Nanobody substitutions against a STAS-like domain-containing protein

The target is a STAS-like domain-containing protein from Comamonadaceae.

Target sequence: MTTSTFEFHMGKLETKMATRPNGQAFLEDVLVALSLYEEVVIDFADRAPTPSFADQCLGSLAAQLGLTAFKQRVKLKNVSPSARPLVKHVILSRAAIVSPDTAYS

Starting nanobody sequence: QVQLVESGGGLVQAGGSLRLSCAASGSISDAKQVGWYRQAPGKQRELVAAIIGPDFPNYADSVKGRFTLSRDNAKNTVYLQMNSLKPEDTAVYYCNVVLTESYWGQGTQVTVSS

In silico complex, binder last:
């Protein structure tokens, strides 16, 4: 195994996954992890971020990496079912470029 | 700009314990990551334990349950408590603190004999 991985466990946070300042702080932590590790895992522990938190951290991350690198380097797990559409929307809308090879006839 | 001084390494019997310390010359309370890496002869440097921000510890599977990372921000010191040591833990252990830039100590040798 050649992949180094850092895992963020969001279930033990005392701060809520809410607000843009908290999303910005988390984005900075994830960017540090990406500078040191090949892969980052974010375990949401079945919790739901607010739209502002998700956009500021996951949206900005997707915009910086692009969709291909995001999918390769960032793994999300245990996203609350109620939050999955929000998280997907934020990532896809912010990634800037959608690959034509994902289209089906 | 930040100097890291490691101590606590040495020779220990298998099953024994050591506590590594890393004293920083400046504040580590705003560090993005503090942690420990190790490198055995002929192997790549690997993560042992790190904490990113105040809330996110991460341990290598090979040390989970045996090693504990902690820090004392008032003393600007990072610790690694190593219990139940095994010969495969033999390596040079490096302290890491990431602020604006990444800072590394010079390493401390840990040798575990059977």
């Amino acid at each position: 195994m050649t992949t180094s991985t850092f895992e963020f466990h969001m279930g033990k946070l005392e701060t809520k996954m809410a607000t843009r300042p908290n999303g910005q702080a988390f984005l900075e932590d994830v960017l540090v992890a990406l500078s040191l590790y090949e892969e980052v895992v974010i375990d949401f522990a079945d919790r739901a971020p607010t739209p502002s938190f998700a956009d500021q951290c996951l949206g900005s991350l997707a915009a910086q990496l692009g969709l291909t690198a995001f999918k390769q380097r960032v793994k999300l797990k245990n996203v609350s079912p109620s939050a999955r559409p929000l998280v997907k929307h934020v990532i896809l809308s912010r990634a800037a470029i959608v690959s034509p090879d994902t289209a089906y006839s | 700009q930040v100097q890291l001084v490691e101590s606590g390494g040495g020779l220990v019997q298998a099953g024994g314990s050591l506590r590594l310390s890393c004293a920083a010359s400046g504040s580590i309370s705003d560090a993005k990551q503090v942690g420990w890496y190790r490198q055995a002869p002929g192997k790549q440097r690997e993560l042992v334990a790190a904490i990113i921000g105040p809330d996110f510890p991460n341990y290598a599977d090979s040390v989970k349950g045996r090693f504990t990372l902690s820090r004392d921000n008032a003393k600007n010191t990072v610790y690694l408590q190593m219990n139940s040591l095994k010969p495969e833990d033999t390596a040079v252990y490096y302290c890491n603190v990431v602020l604006t830039e990444s800072y590394w100590g010079q390493g401390t040798q840990v040798t575990v004999s059977s």

Every structure and every effect on binding described here comes from computation, and none has been measured in an experiment.

The first candidate carries p.Pro54Lys in the binder's CDR2 loop (numbering is sequential along each chain), and it is predicted to bind better than the starting design. Neither proline nor lysine keeps a steady contact with the target, so contacts do not explain the gain. A freer backbone or the added positive charge may contribute. This candidate becomes the running best.

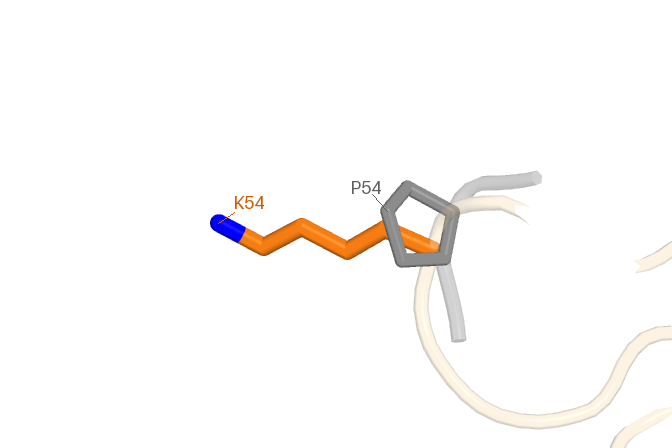
The p.Pro54Lys site, with the old side chain gray and the new one orange; target residues, blue in close-ups, are too distant to appear here. Dashes in these pictures mark polar contacts in a single prediction; only those that persist from model to model count as bonds in the text.

Two CDR2 substitutions together, p.Phe56Gly and p.Asn58Thr, score below the running best. The binder's Phe56 rests against target Phe6, Phe8, Met10, Leu13, Phe26 and Asp29, a mostly hydrophobic patch that glycine abandons. Thr58 keeps asparagine's contact with target Phe6 and adds a hydrogen bond to the backbone of target Glu7. The binder also shifts, and its Asp55 meets target Phe8. Losing the ring is a plausible cause, but the two effects cannot be separated here. Neither substitution is kept.

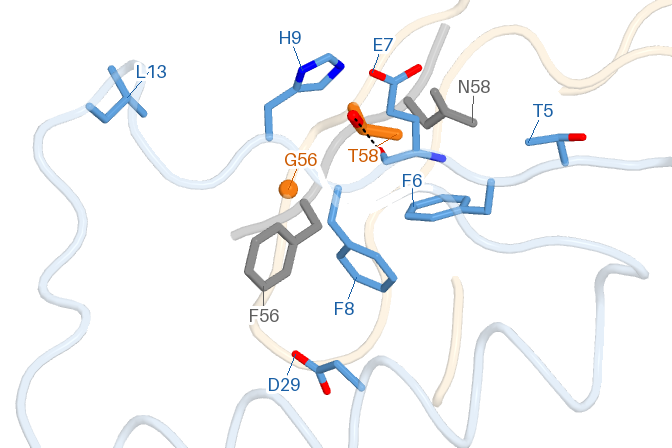
The p.Phe56Gly and p.Asn58Thr substitutions, with target residues including Phe6, Glu7, Phe8 and Leu13.

With p.Asp55Arg, also in CDR2, the nanobody is predicted to bind far worse. Aspartate lies against target Leu13, whereas arginine contacts target Ala25, hydrogen-bonds to its backbone and forms a salt bridge with target Asp29. These interactions look attractive, but exposed charges must shed water to pair, and a long side chain loses freedom when pinned down. Such costs may outweigh the gains. Asp55 stays.

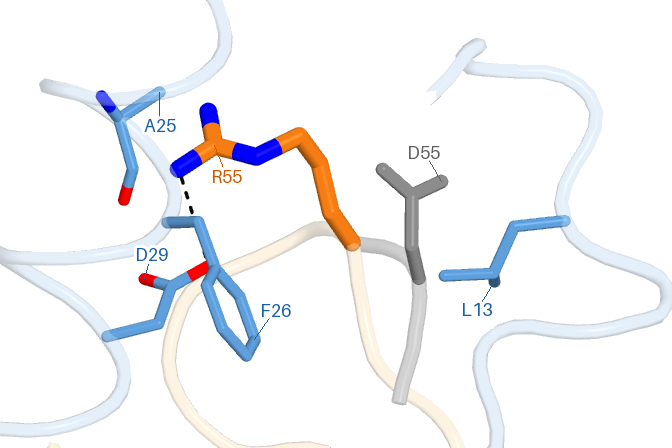
The p.Asp55Arg substitution beside target Leu13, Ala25, Phe26 and Asp29.

The CDR2 substitution p.Ile52Tyr is predicted to be severely damaging. Isoleucine nestles between Phe6 on a target strand and Asp29, Val32 and Ala33 on a target helix. With tyrosine, the binder cannot be placed reliably, so there are no new contacts to interpret. The larger ring may simply not fit, and the running best keeps Ile52.

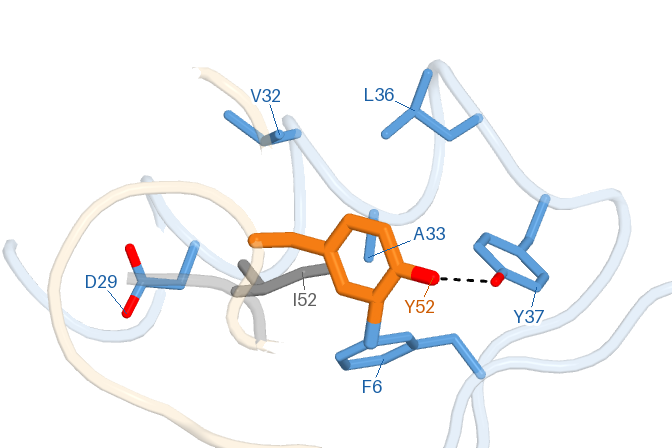
The p.Ile52Tyr substitution among target Phe6, Asp29, Val32, Ala33, Leu36 and Tyr37.

In the framework, p.Ala50Gly scores below the running best and is dropped. Alanine only grazes target Phe6 and Tyr37, and glycine makes no lasting contact. The methyl group may fill a little useful space, or it may steady the binder's strand, since glycine makes a backbone more flexible.

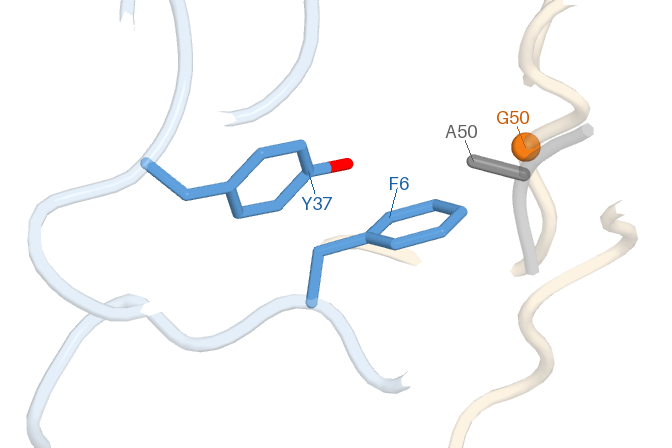
The p.Ala50Gly substitution near target Phe6 and Tyr37.

A candidate with p.Asn58Asp in CDR2 is predicted to bind better. In the running best, asparagine contacts only target Phe6. Aspartate preserves that contact, adds one with target Glu7, and hydrogen-bonds to both the Glu7 backbone and target His9. The two side chains are nearly the same size, so the gain probably comes from polar chemistry along this target strand: a carboxylate is a good acceptor for backbone NH and histidine donors. Asp58 joins Lys54 in the running best.

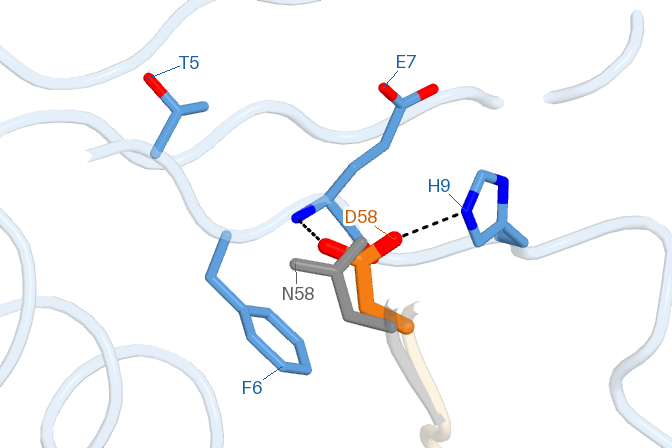
The p.Asn58Asp substitution alongside target Thr5, Phe6, Glu7 and His9.

The substitution p.Ile52Val is predicted to be tolerated, scoring about level with the running best. Valine, one carbon smaller, still meets target Phe6, Val32 and Ala33 but no longer reaches Asp29. Elsewhere, the hydrogen bond between binder Tyr37 and target Tyr37 disappears, as do the contacts of binder Asp55 with target Leu13 and binder Val98 with target Leu36. A branched hydrophobic side chain appears to preserve what matters most here. With no gain, Ile52 remains.

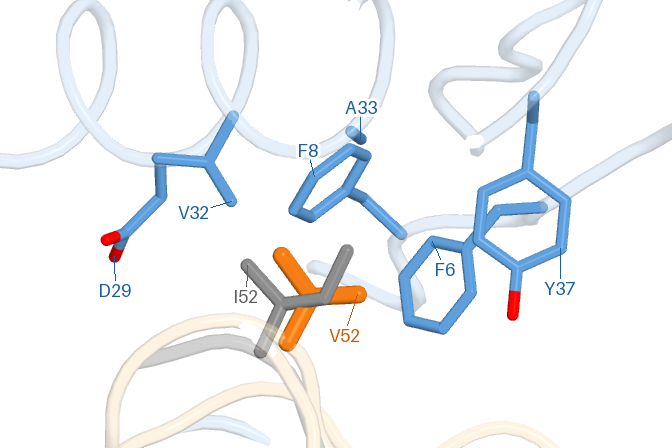
The p.Ile52Val substitution among target Phe6, Phe8, Asp29, Val32, Ala33 and Tyr37.

Tried with Asp58 in place, p.Asp55Arg scores far below the running best. Arginine again gives up the contact with target Leu13 and forms a salt bridge with target Asp29. The charge pair apparently does not repay whatever is lost with aspartate, and the candidate is set aside.

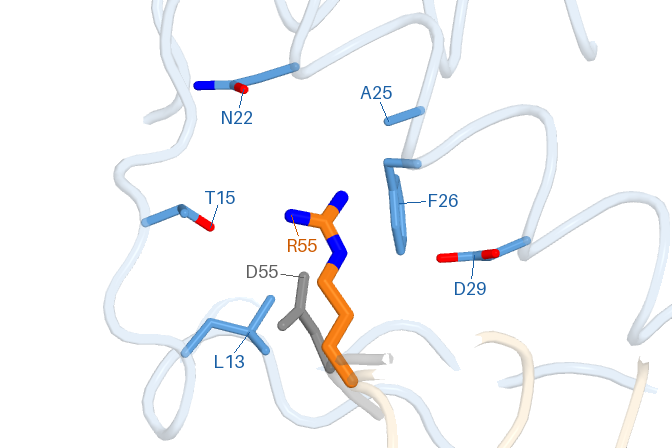
The p.Asp55Arg substitution with target Leu13, Thr15, Asn22, Ala25, Phe26 and Asp29.

On its own, p.Phe56Gly is predicted to be damaging. Of the ring's broad contact with the hydrophobic patch, only a faint touch on target Leu13 survives. Its neighbors rearrange: binder Ile52 reaches target Tyr37, binder Lys54 makes a backbone hydrogen bond to target Asp29, and binder Asp55 moves from target Leu13 to Phe8. These adjustments seem unable to replace a buried aromatic ring, so Phe56 is retained.

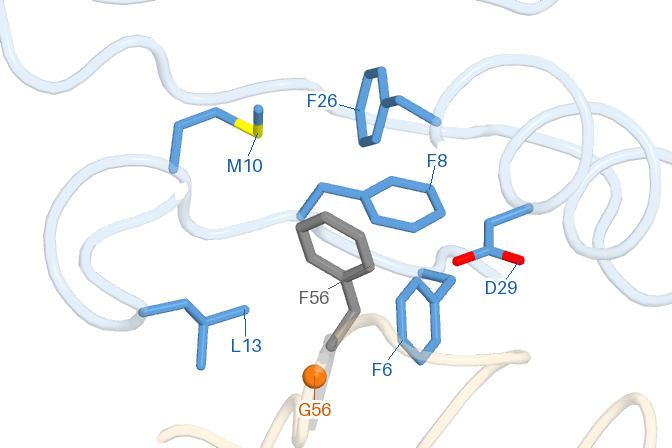
The p.Phe56Gly substitution facing target Phe6, Phe8, Met10, Leu13, Phe26 and Asp29.

Combining p.Lys32Gln in CDR1 with p.Gly53Pro in CDR2 gives a candidate predicted to bind far worse. Beforehand, binder Lys32 leans on target Val32 and binder Gly53 brushes target Asp29. Afterward, the modelled complex is too uncertain to assign contacts. Proline could forbid a loop shape that glycine allows, but neither substitution is tested alone, so the cause remains open. Both are discarded.

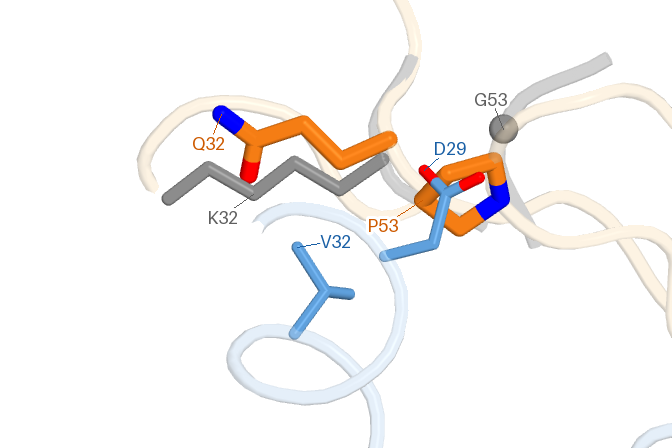
The p.Lys32Gln and p.Gly53Pro variant laid onto the earlier design's pose, with target Asp29 and Val32.

The pairing of p.Ser29Ala in CDR1 with p.Pro57Thr in CDR2 is predicted to be advantageous. Binder position 29 has no stable target contact before or after. Pro57 lightly touches target Glu7 and His9, and threonine does the same while also skimming Phe6. Such faint contacts hardly explain the gain. Replacing proline might help the flanking Phe56 and Asp58 settle, but neither substitution can be credited individually. Both enter the running best.

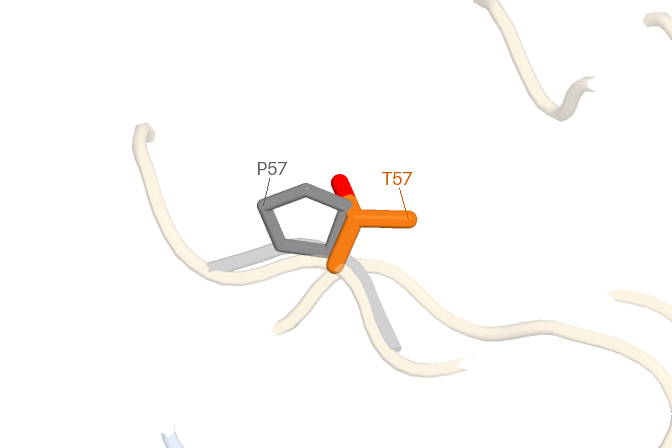
The p.Pro57Thr site, with no target residue near enough to be drawn.

On this updated background, p.Asp55Arg scores below the running best. This time arginine keeps the contact with target Leu13 while forming the salt bridge to target Asp29. Loss of the Leu13 contact therefore cannot be the whole explanation for arginine's results. Aspartate may instead support the loop's shape or charge balance, and it stays.

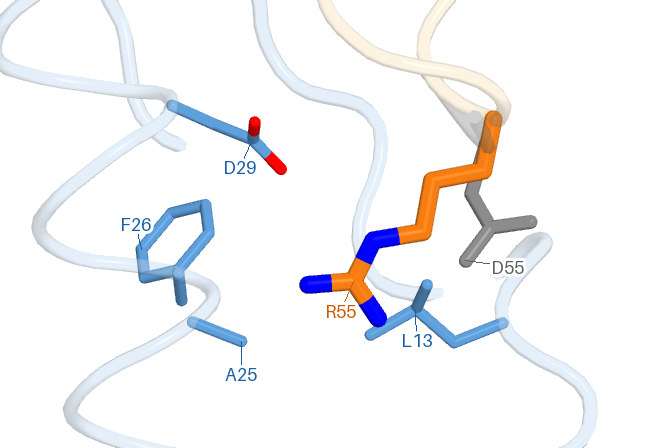
The p.Asp55Arg substitution near target Leu13, Ala25, Phe26 and Asp29.

When p.Asp55Arg accompanies p.Phe56Gly, the candidate is predicted to bind far worse. Both positions exchange their packing, including the ring's hold on the hydrophobic patch, for backbone hydrogen bonds to target Asp29. Binder Lys32 gains target Leu36, and binder Ile52 gains target Phe8 and Tyr37. However, binder Gln33 loses target Leu36, and the framework's Tyr37 and Leu47 both let go of target Tyr37. The disturbance thus reaches beyond CDR2, and the pair is rejected.

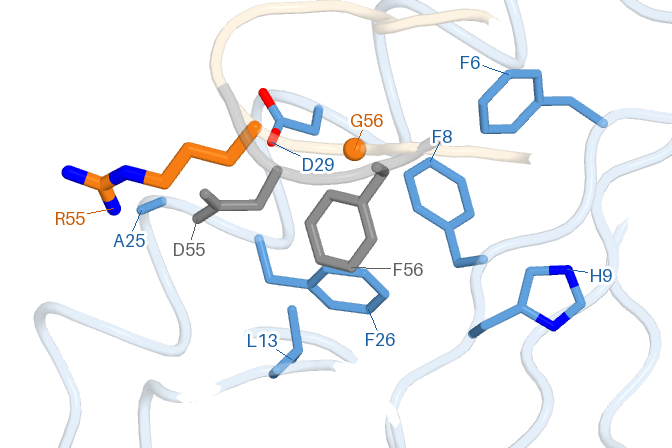
The p.Asp55Arg and p.Phe56Gly substitutions, with target residues including Phe6, Phe8, Leu13, Phe26 and Asp29.

A candidate bearing p.Ile52Ala scores far below the running best. Alanine contacts target Phe6 and Phe8 but loses the helix residues Asp29, Val32 and Ala33. Binder Ala50 now rests on target Phe6, while binder Phe56 loses target Asp29. Because valine is tolerated without reaching Asp29, the missing contacts with target Val32 and Ala33 are the likelier cause. Ile52 is kept.

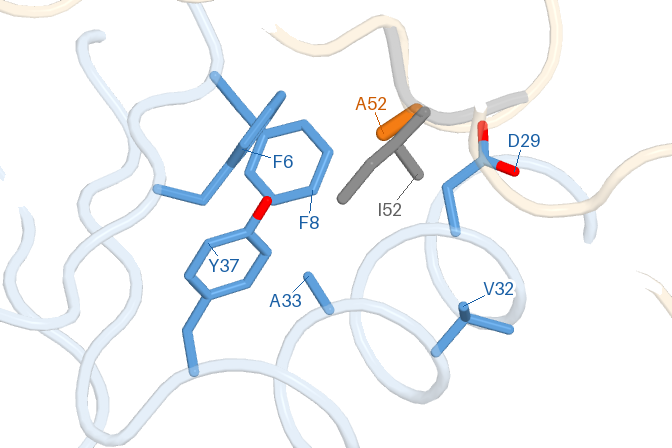
The p.Ile52Ala substitution among target Phe6, Phe8, Asp29, Val32, Ala33 and Tyr37.

The substitution p.Asp58Gly is predicted to be damaging. Glycine makes only glancing contact with target Phe6 and Glu7, and the hydrogen bonds to the Glu7 backbone and His9 vanish. Binder Phe56 also loses target Phe6, and binder Asp61 comes close to the similarly negative target Glu7. This suggests that Asp58 helps align the binder along the target strand, and the running best retains it.

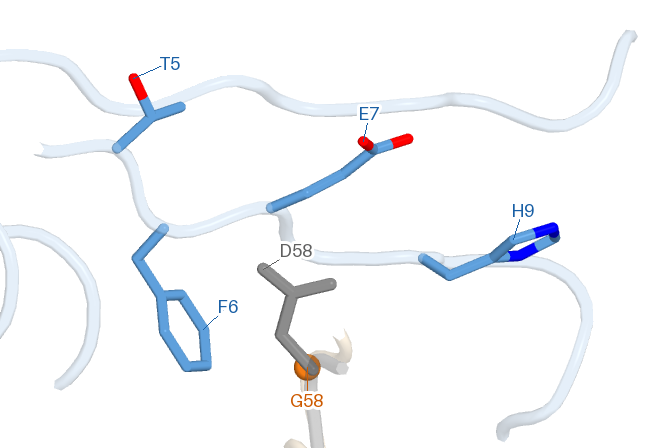
The p.Asp58Gly substitution alongside target Thr5, Phe6, Glu7 and His9.

With p.Asp30Asn in CDR1 plus p.Asp55Arg, the nanobody is predicted to bind worse. Binder position 30 has no persistent target contact in either form, while Arg55 trades target Leu13 for the salt bridge to target Asp29. Arginine alone gives a similar outcome on this background, making it the probable cause. Neither substitution is carried forward.

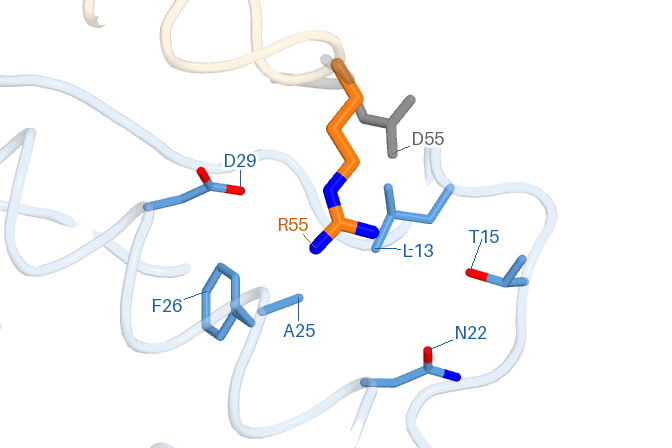
The p.Asp55Arg substitution beside target Leu13, Thr15, Asn22, Ala25, Phe26 and Asp29.

By itself, p.Asp30Asn scores about the same as the running best. Neither side chain engages the target steadily, so this charge appears to matter little, which supports attributing the preceding loss to arginine. The substitution is not adopted.

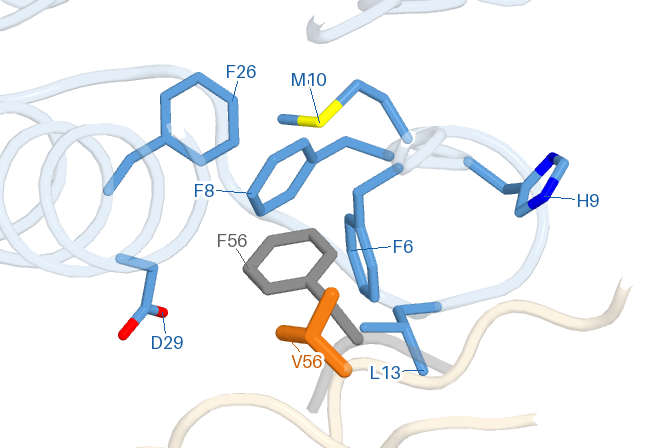
The p.Phe56Val substitution facing target Phe6, Phe8, His9, Met10, Leu13, Phe26 and Asp29.

Tried just before the lone p.Asp30Asn, and on the same running best, p.Phe56Val is predicted to bind far worse. Valine still touches target Phe6 and Phe8 but falls short of Met10, Leu13, Phe26 and Asp29. Taken with the glycine result, this suggests that the patch needs the ring's reach as well as its hydrophobicity. Like p.Asp30Asn, it leaves the running best unchanged.

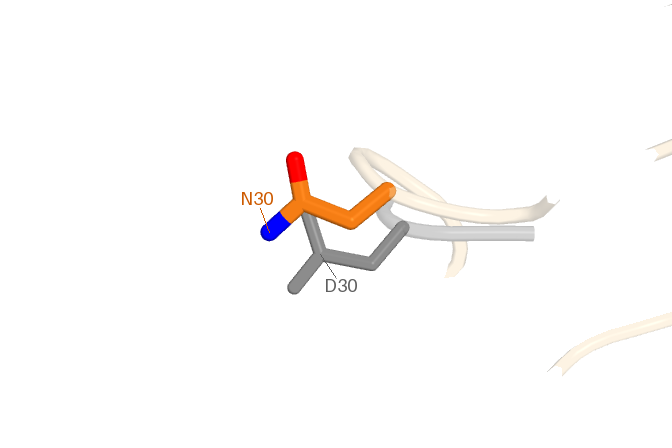
The p.Asp30Asn site, with no target residue near enough to be drawn.

The overall best design carries p.Ser29Ala, p.Pro54Lys, p.Pro57Thr and p.Asn58Asp. It is predicted to bind far better than the start, with a confidently modelled interface.

Final nanobody sequence: QVQLVESGGGLVQAGGSLRLSCAASGSIADAKQVGWYRQAPGKQRELVAAIIGKDFTDYADSVKGRFTLSRDNAKNTVYLQMNSLKPEDTAVYYCNVVLTESYWGQGTQVTVSS

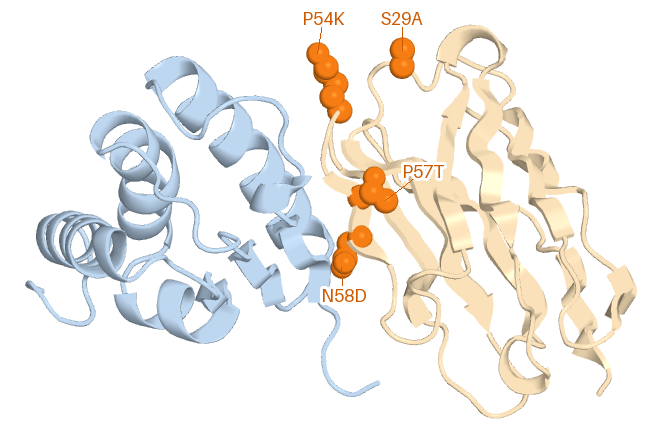
The whole final complex, with the target pale blue, the binder pale orange and the side chains that differ from the start as orange spheres.

The predictions favor a binder whose CDR2 carries the interface. Position 56 does best with a large aromatic side chain, phenylalanine, spanning target Phe6, Phe8, Met10, Leu13 and Phe26. Position 52 suits a branched hydrophobic residue, isoleucine or valine, linking target Phe6 to Val32 and Ala33. Aspartate is favored at 58, where it hydrogen-bonds to the target's Glu7 backbone and His9, and is preferred to arginine at 55. Around this core, binder Lys32, Gln33, Tyr37, Leu47 and Val98 cover target Val32, Leu36 and Tyr37. The predictions also favor binder Lys54 and the pairing of Ala29 with Thr57, for reasons the contacts leave unclear.

The predictions disfavor shrinking binder Phe56, placing alanine or tyrosine at 52, putting glycine at 50 or 58, and combining Gln32 with Pro53. They also disfavor arginine at 55 on every background tried, even when it forms a salt bridge with the target.